Substitutions in a nanobody against a Streptomyces zinc-finger domain-containing protein

The target was a zinc-finger domain-containing protein from Streptomyces, possibly a single domain of it: MPCTRYRTAITAHIEGDPLPQGVTEEELVTHLTACPDCTRWSKRLRALREATDDLLRRRRSGAPAKPV

The starting nanobody, numbered sequentially along its chain, was: QVQLVESGGRLVQTGGSLRLSCAASGDTSGIISDGWFRQAPGKEREFVAAITIIGGGTYYADSVAGRFTISRDNAKNTVALQMNSLKPEDTAIYYCAALALSKHSDFLLYWGQGTQVTVSS

Computed backbone of the complex, before any changes:
Amino acid sequence: MPCTRYRTAITAHIEGDPLPQGVTEEELVTHLTACPDCTRWSKRLRALREATDDLLRRRRSGAPAKPV
Amino acid sequence: QVQLVESGGRLVQTGGSLRLSCAASGDTSGIISDGWFRQAPGKEREFVAAITIIGGGTYYADSVAGRFTISRDNAKNTVALQMNSLKPEDTAIYYCAALALSKHSDFLLYWGQGTQVTVSS
Repeated sequence: MPCTRYRTAITAHIEGDPLPQGVTEEELVTHLTACPDCTRWSKRLRALREATDDLLRRRRSGAPAKPV
Repeated sequence: QVQLVESGGRLVQTGGSLRLSCAASGDTSGIISDGWFRQAPGKEREFVAAITIIGGGTYYADSVAGRFTISRDNAKNTVALQMNSLKPEDTAIYYCAALALSKHSDFLLYWGQGTQVTVSS
């Protein structure tokens, strides 16, 4: 289940949260280099988050929106 | 954008050696890791080796460990794969890859077009 562990780390990276205990940045970078599926997955997750944030920002002019 | 160009693939005999090279050009400032993959006919593309720019850590697939060495020249933005003790099962198209971190903190993986390595028995 190595991909599952690194997908959790990718989610933390995208959220701006600390990496999960036991996963270093070098390990994450190595996995992303070695696993194109996880790299592709990270890009799709980032794009979805950006689209969601942009939509919520437009509806709440001047007010911060809570992330989901 | 990053462009990657591989070179050095050719026909060699079993037990021989070969050095592949990959030159990166374009907006290379975001590259954080390089790798090599290979794809034999009828098989899925598989990981061969990776090198991180910070720390210089190297990582290898079990099938090539001890025989292949990845290295990087940071000044020239080139990455190399030294292949020793070649076997017929090493026959494949070898692809260079570069992992970059964008200005928006996205991970982007760039690919070269490949270079053919053929190991004869």

All structures and changes in binding described here were computed, and none was measured.

Step 1 changed two CDR3 residues, L to Y at position 99 and S to Y at position 105. L99 had packed against target V29 and L32, and the S105 backbone had hydrogen-bonded to target H13 and R46. Predicted binding was greatly reduced, and no reliable pose emerged. Either ring may have been too bulky.

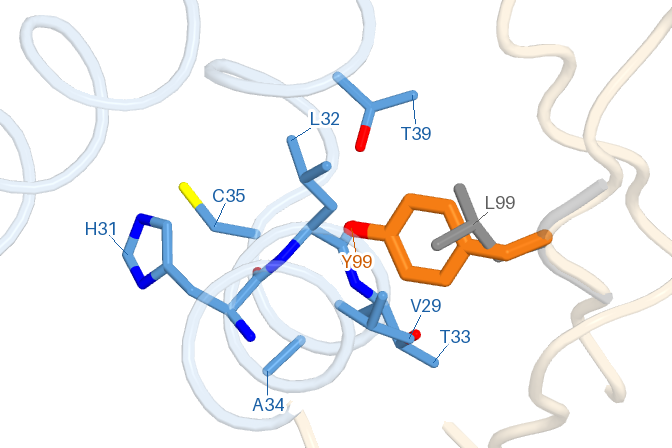
L to Y at position 99, overlaid on the earlier pose near target V29, L32 and T33, with the old side chain gray, the new one orange and target residues blue. Dashes in these pictures mark polar contacts in a single prediction; a bond that most other predictions lack is treated as absent in the text.

Step 2 substituted I to F at position 32 in CDR1, where isoleucine had rested against target V29. Predicted binding fell sharply. The variant could not be placed with confidence, perhaps because a rigid aromatic ring fitted poorly there.

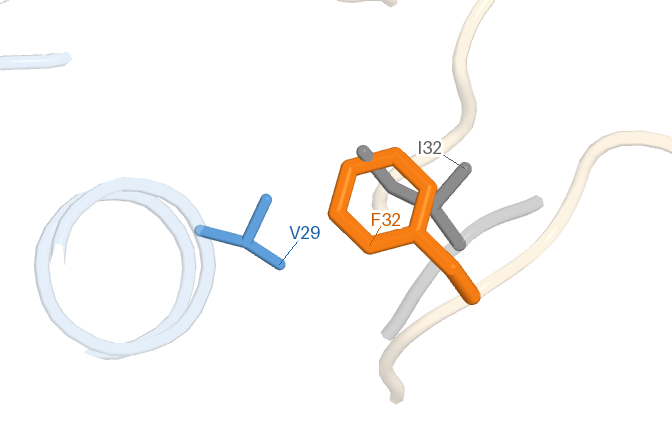
I to F at position 32, with target V29.

Step 3 combined I to P at position 32, the contact with target V29, and S to N at position 105, whose backbone bonded to target H13 and R46. The pair greatly reduced predicted binding and left the pose uncertain. Either substitution might have distorted its loop.

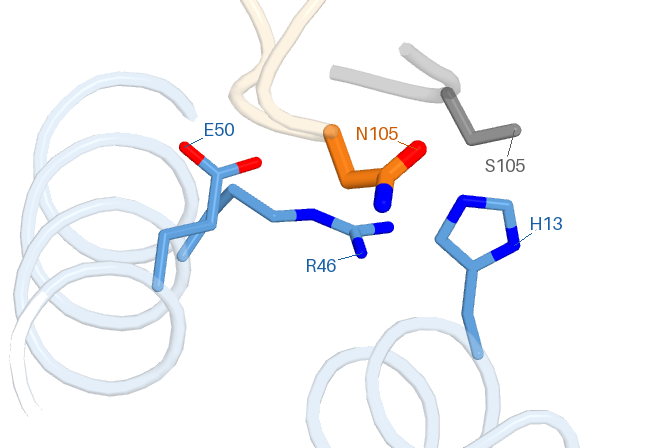
S to N at position 105, overlaid on the earlier pose near target H13, R46 and E50.

Step 4 substituted I to K at position 54 in CDR2, where isoleucine had only grazed target E26. Predicted binding improved, making this the best design so far. K54 formed a salt bridge with target E25, suggesting that a positive charge suited this acidic patch. Elsewhere, binder D106 no longer lay near the like-charged target E50, and binder L108 lost its contact with target K43.

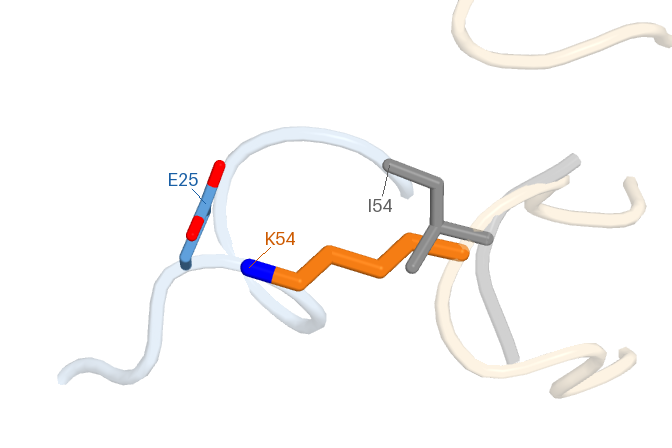
I to K at position 54, with target E25.

Step 5 built on the K54 design with F to Y at position 107 in CDR3. The phenylalanine had packed against target H13 and L32. A large reduction in predicted binding followed, with no dependable pose. The added hydroxyl may have been hard to accommodate in this version of the nanobody.

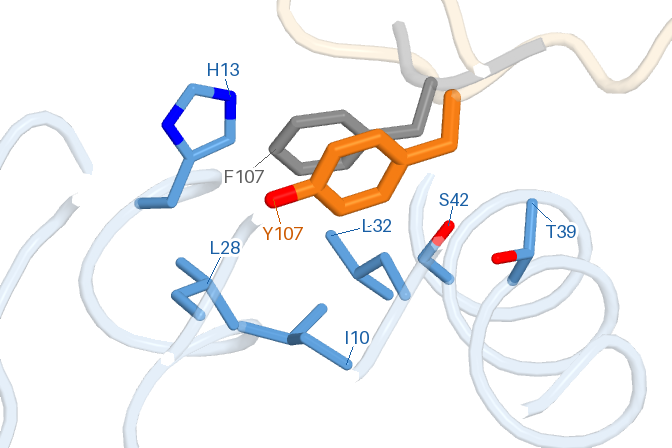
F to Y at position 107, overlaid on the earlier pose near target H13, L28 and L32.

Step 6 made F to W at position 107, again replacing the ring that met target H13 and L32. Predicted binding was much reduced, and the pose was unresolved. The larger double ring probably exceeded the available space.

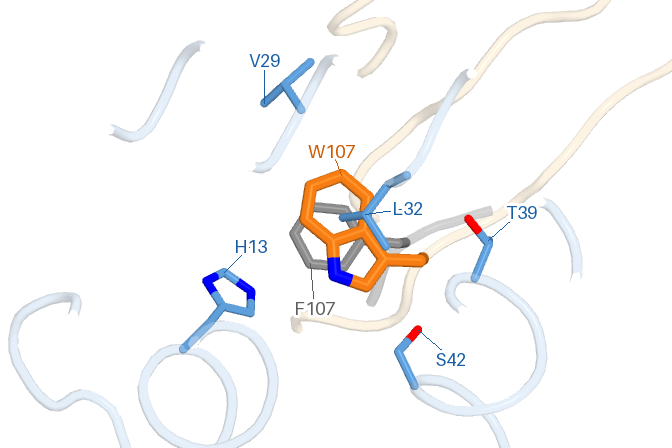
F to W at position 107, overlaid on the earlier pose near target H13, V29 and L32.

Step 7 tested F to L at position 107, at the same contact with target H13 and L32. This greatly reduced predicted binding and gave no trustworthy placement. Hydrophobicity alone seemed insufficient, possibly because leucine lacks a flat face to lay against the histidine.

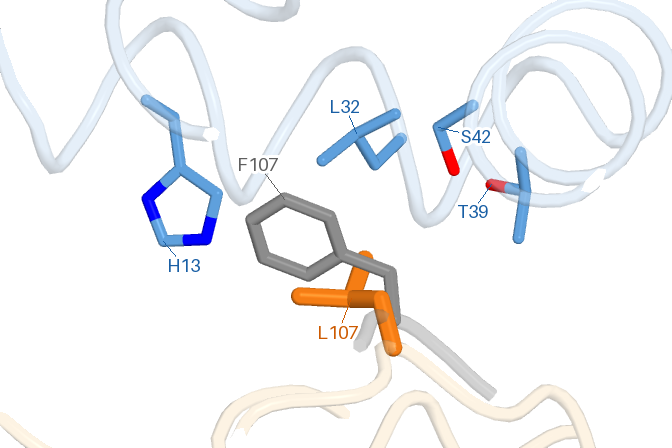
F to L at position 107, overlaid on the earlier pose near target H13 and L32.

Step 8 paired K to E at position 54 with F to K at position 107. K54 had bridged to target E25, and F107 had lain against target H13 and L32. Predicted binding dropped steeply, and no convincing pose was found. Repulsion from E25 and a charge in place of the ring were both plausible causes.

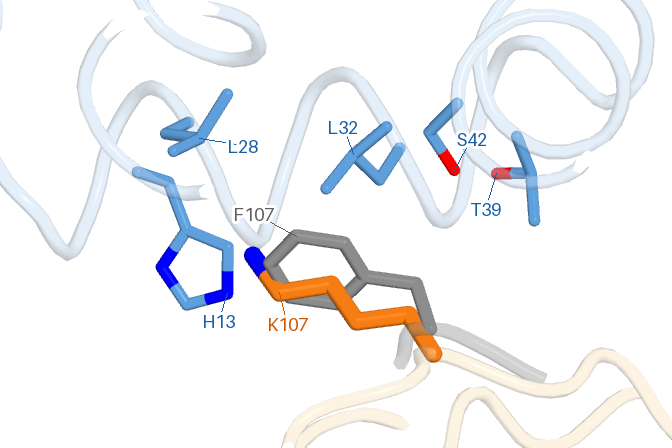
F to K at position 107, overlaid on the earlier pose near target H13, L28 and L32.

Step 9 substituted Y to E at position 59 in CDR2, where tyrosine had packed against target M1 and T30. The result was a large loss of predicted binding, with the pose in doubt. Glutamate probably could not replace the ring's broad contact, and it added negative charge to a loop facing acidic residues.

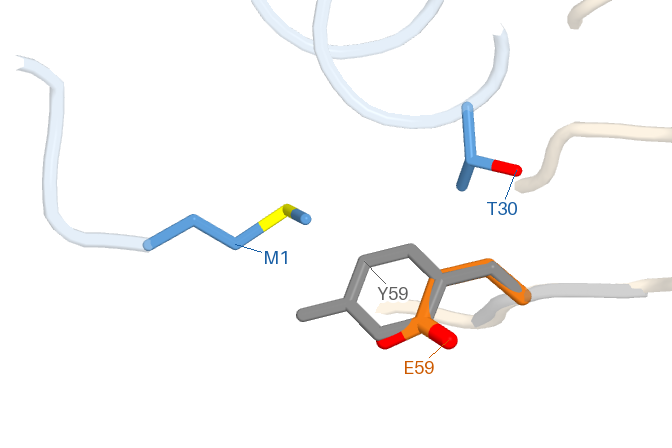
Y to E at position 59, overlaid on the earlier pose near target M1 and T30.

Step 10 substituted L to E at position 108 in CDR3, where leucine no longer had a consistent target contact. Predicted binding improved, and the variant became the best design so far. E108 lay against target K43 and formed a salt bridge with it, which likely explained the gain.

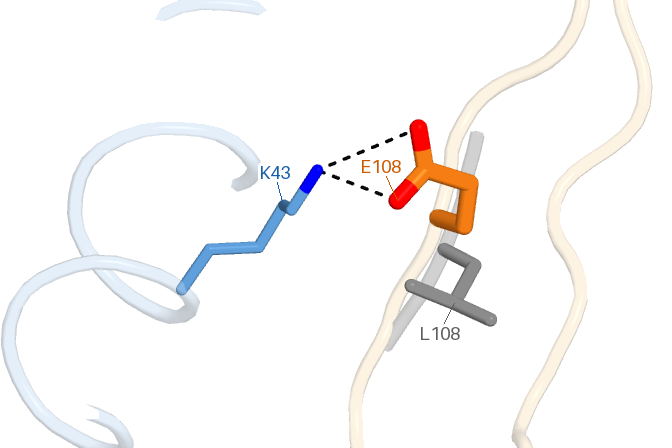
L to E at position 108, with target K43.

Step 11, starting from the design with K54 and E108, made G to Y at position 55 in CDR2. The glycine had made only marginal contact with target E26. Predicted binding was essentially unchanged, so G55 stayed. Y55 hydrogen-bonded to target E25 and packed against E25 and E26, while binder Y59 gained packing and a hydrogen bond with E26. These added contacts brought no evident benefit.

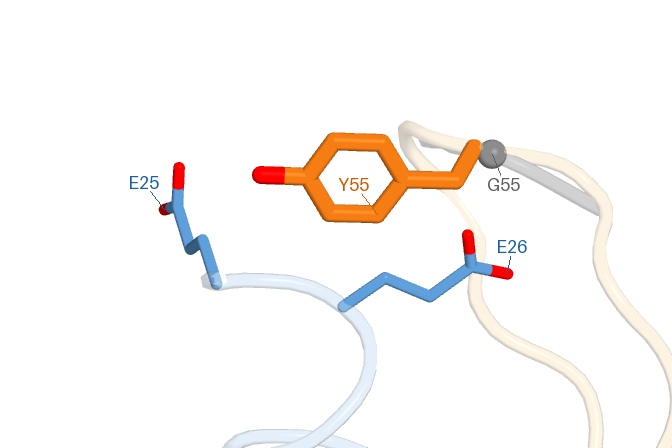
G to Y at position 55, with target E25 and E26.

Step 12 made G to S at position 55, the same glycine at the edge of target E26. Predicted binding held level, and glycine was again kept. S55 hydrogen-bonded to E26, but binder G57 lost its backbone bond to that residue, so one bond may have replaced the other. Binder D106 also gained packing against target R46.

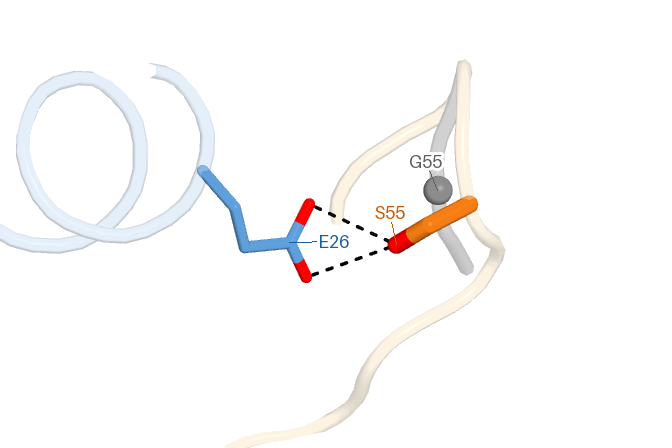
G to S at position 55, with target E26.

Step 13 combined I to L at position 32 with S to G at position 105. I32 had touched target V29, and the S105 backbone had bonded to target R46. Together they improved predicted binding and became part of the best design so far. Both contacts persisted, and binder L99 gained packing against target T33. Leucine may have fitted better, or glycine may have relaxed CDR3, but neither was tested alone.

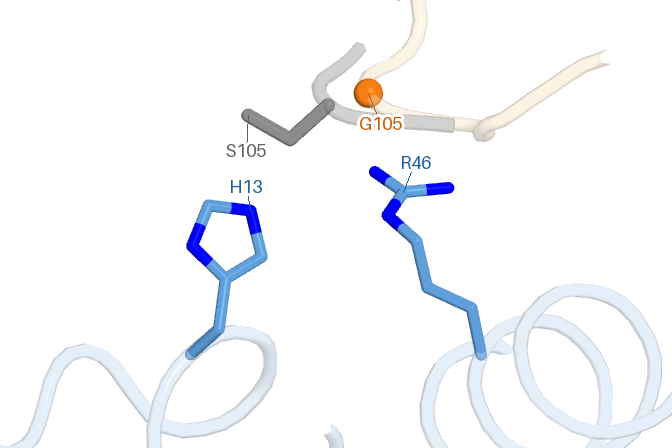
S to G at position 105, with target H13 and R46.

Step 14 applied D to N at position 106 in CDR3 to that design. The aspartate had packed against target K43 and formed a salt bridge with target R46. Predicted binding showed no clear change, and D106 was retained. N106 kept the packing without the bridge, suggesting that the charge contributed little overall.

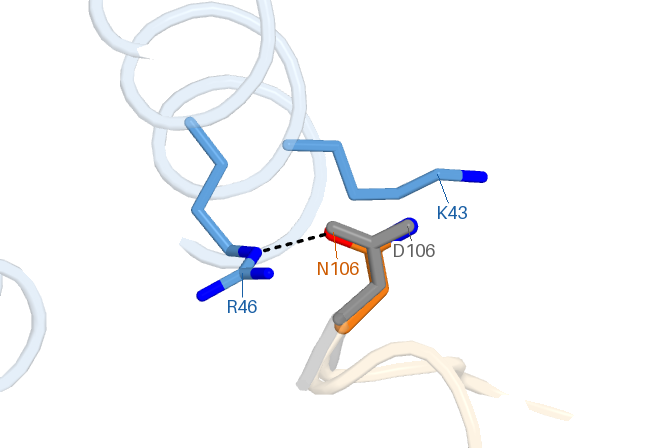
D to N at position 106, with target K43 and R46.

Step 15 substituted D to T at position 106, at the same contacts with target K43 and R46. This left predicted binding about the same and was not adopted. Threonine also preserved only the K43 packing, further evidence that this salt bridge was dispensable.

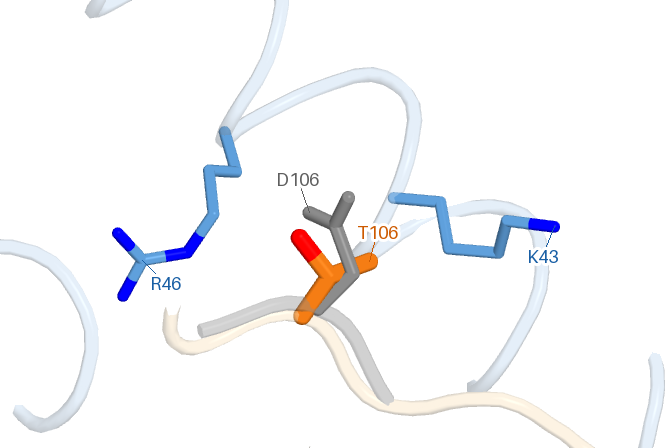
D to T at position 106, with target K43 and R46.

Step 16 joined G to S at position 57 in CDR2 with F to Y at position 107. The G57 backbone had bonded to target E26, and F107 had packed against target H13 and L32. Predicted binding was effectively unchanged, and neither substitution was kept. S57 bonded to E26 and Y107 kept the ring's contacts, while binder L99 lost target T33. The contrast with step 5 suggested that tolerance of tyrosine depended on the surrounding sequence, although the contacts did not reveal why.

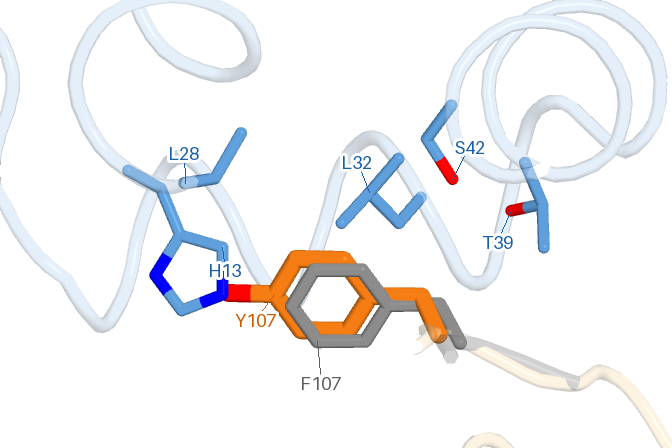
F to Y at position 107, with target H13, L28 and L32.

Step 17 substituted L to I at position 99, where leucine had packed against target V29, L32 and T33. Predicted binding was greatly reduced. I99 kept L32 and T33 but exchanged V29 for target T39, and binder D106 came close to the like-charged target E50 while packing against R46. Branching nearer the backbone may have spoiled the fit and shifted CDR3.

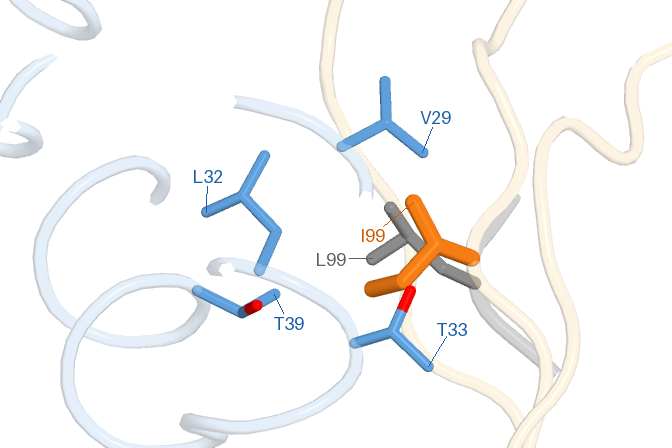
L to I at position 99, with target V29, L32, T33 and T39.

The best design overall came from step 13 and carried L32, K54, G105 and E108. Its predicted binding was greatly improved over the start, and its interface was modelled with moderate confidence. Its sequence was: QVQLVESGGRLVQTGGSLRLSCAASGDTSGILSDGWFRQAPGKEREFVAAITIKGGGTYYADSVAGRFTISRDNAKNTVALQMNSLKPEDTAIYYCAALALSKHGDFELYWGQGTQVTVSS

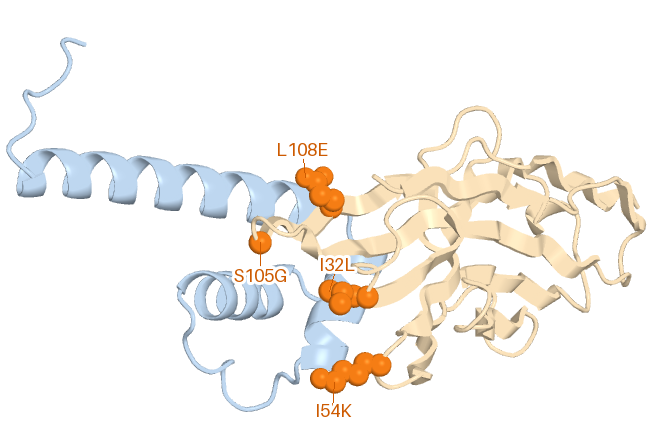
The final complex, with the target pale blue, the nanobody pale orange and side chains that differ from the start as orange spheres.

Against this largely helical site, the predictions favored a closely fitted hydrophobic center: binder L99 against target V29, L32 and T33, binder F107 against target H13 and L32, and binder Y59 against target M1 and T30. Position 32 suited an aliphatic side chain beside target V29, with leucine and G105 favored as a pair. Untested contacts, including binder S33 with target T33 and binder F37, L109 and W111 with target P36, remained in place.

Around that center, the predictions favored complementary charges: glutamate at 108 for target K43, and lysine at 54 near target E25, although that bridge was not among the final model's contacts. Position 55 tolerated small or large side chains, and 106 tolerated neutral polar ones. The predictions disfavored phenylalanine at 32, glutamate at 59, isoleucine at 99, and leucine or tryptophan at 107, where even tyrosine was tolerated in only one setting.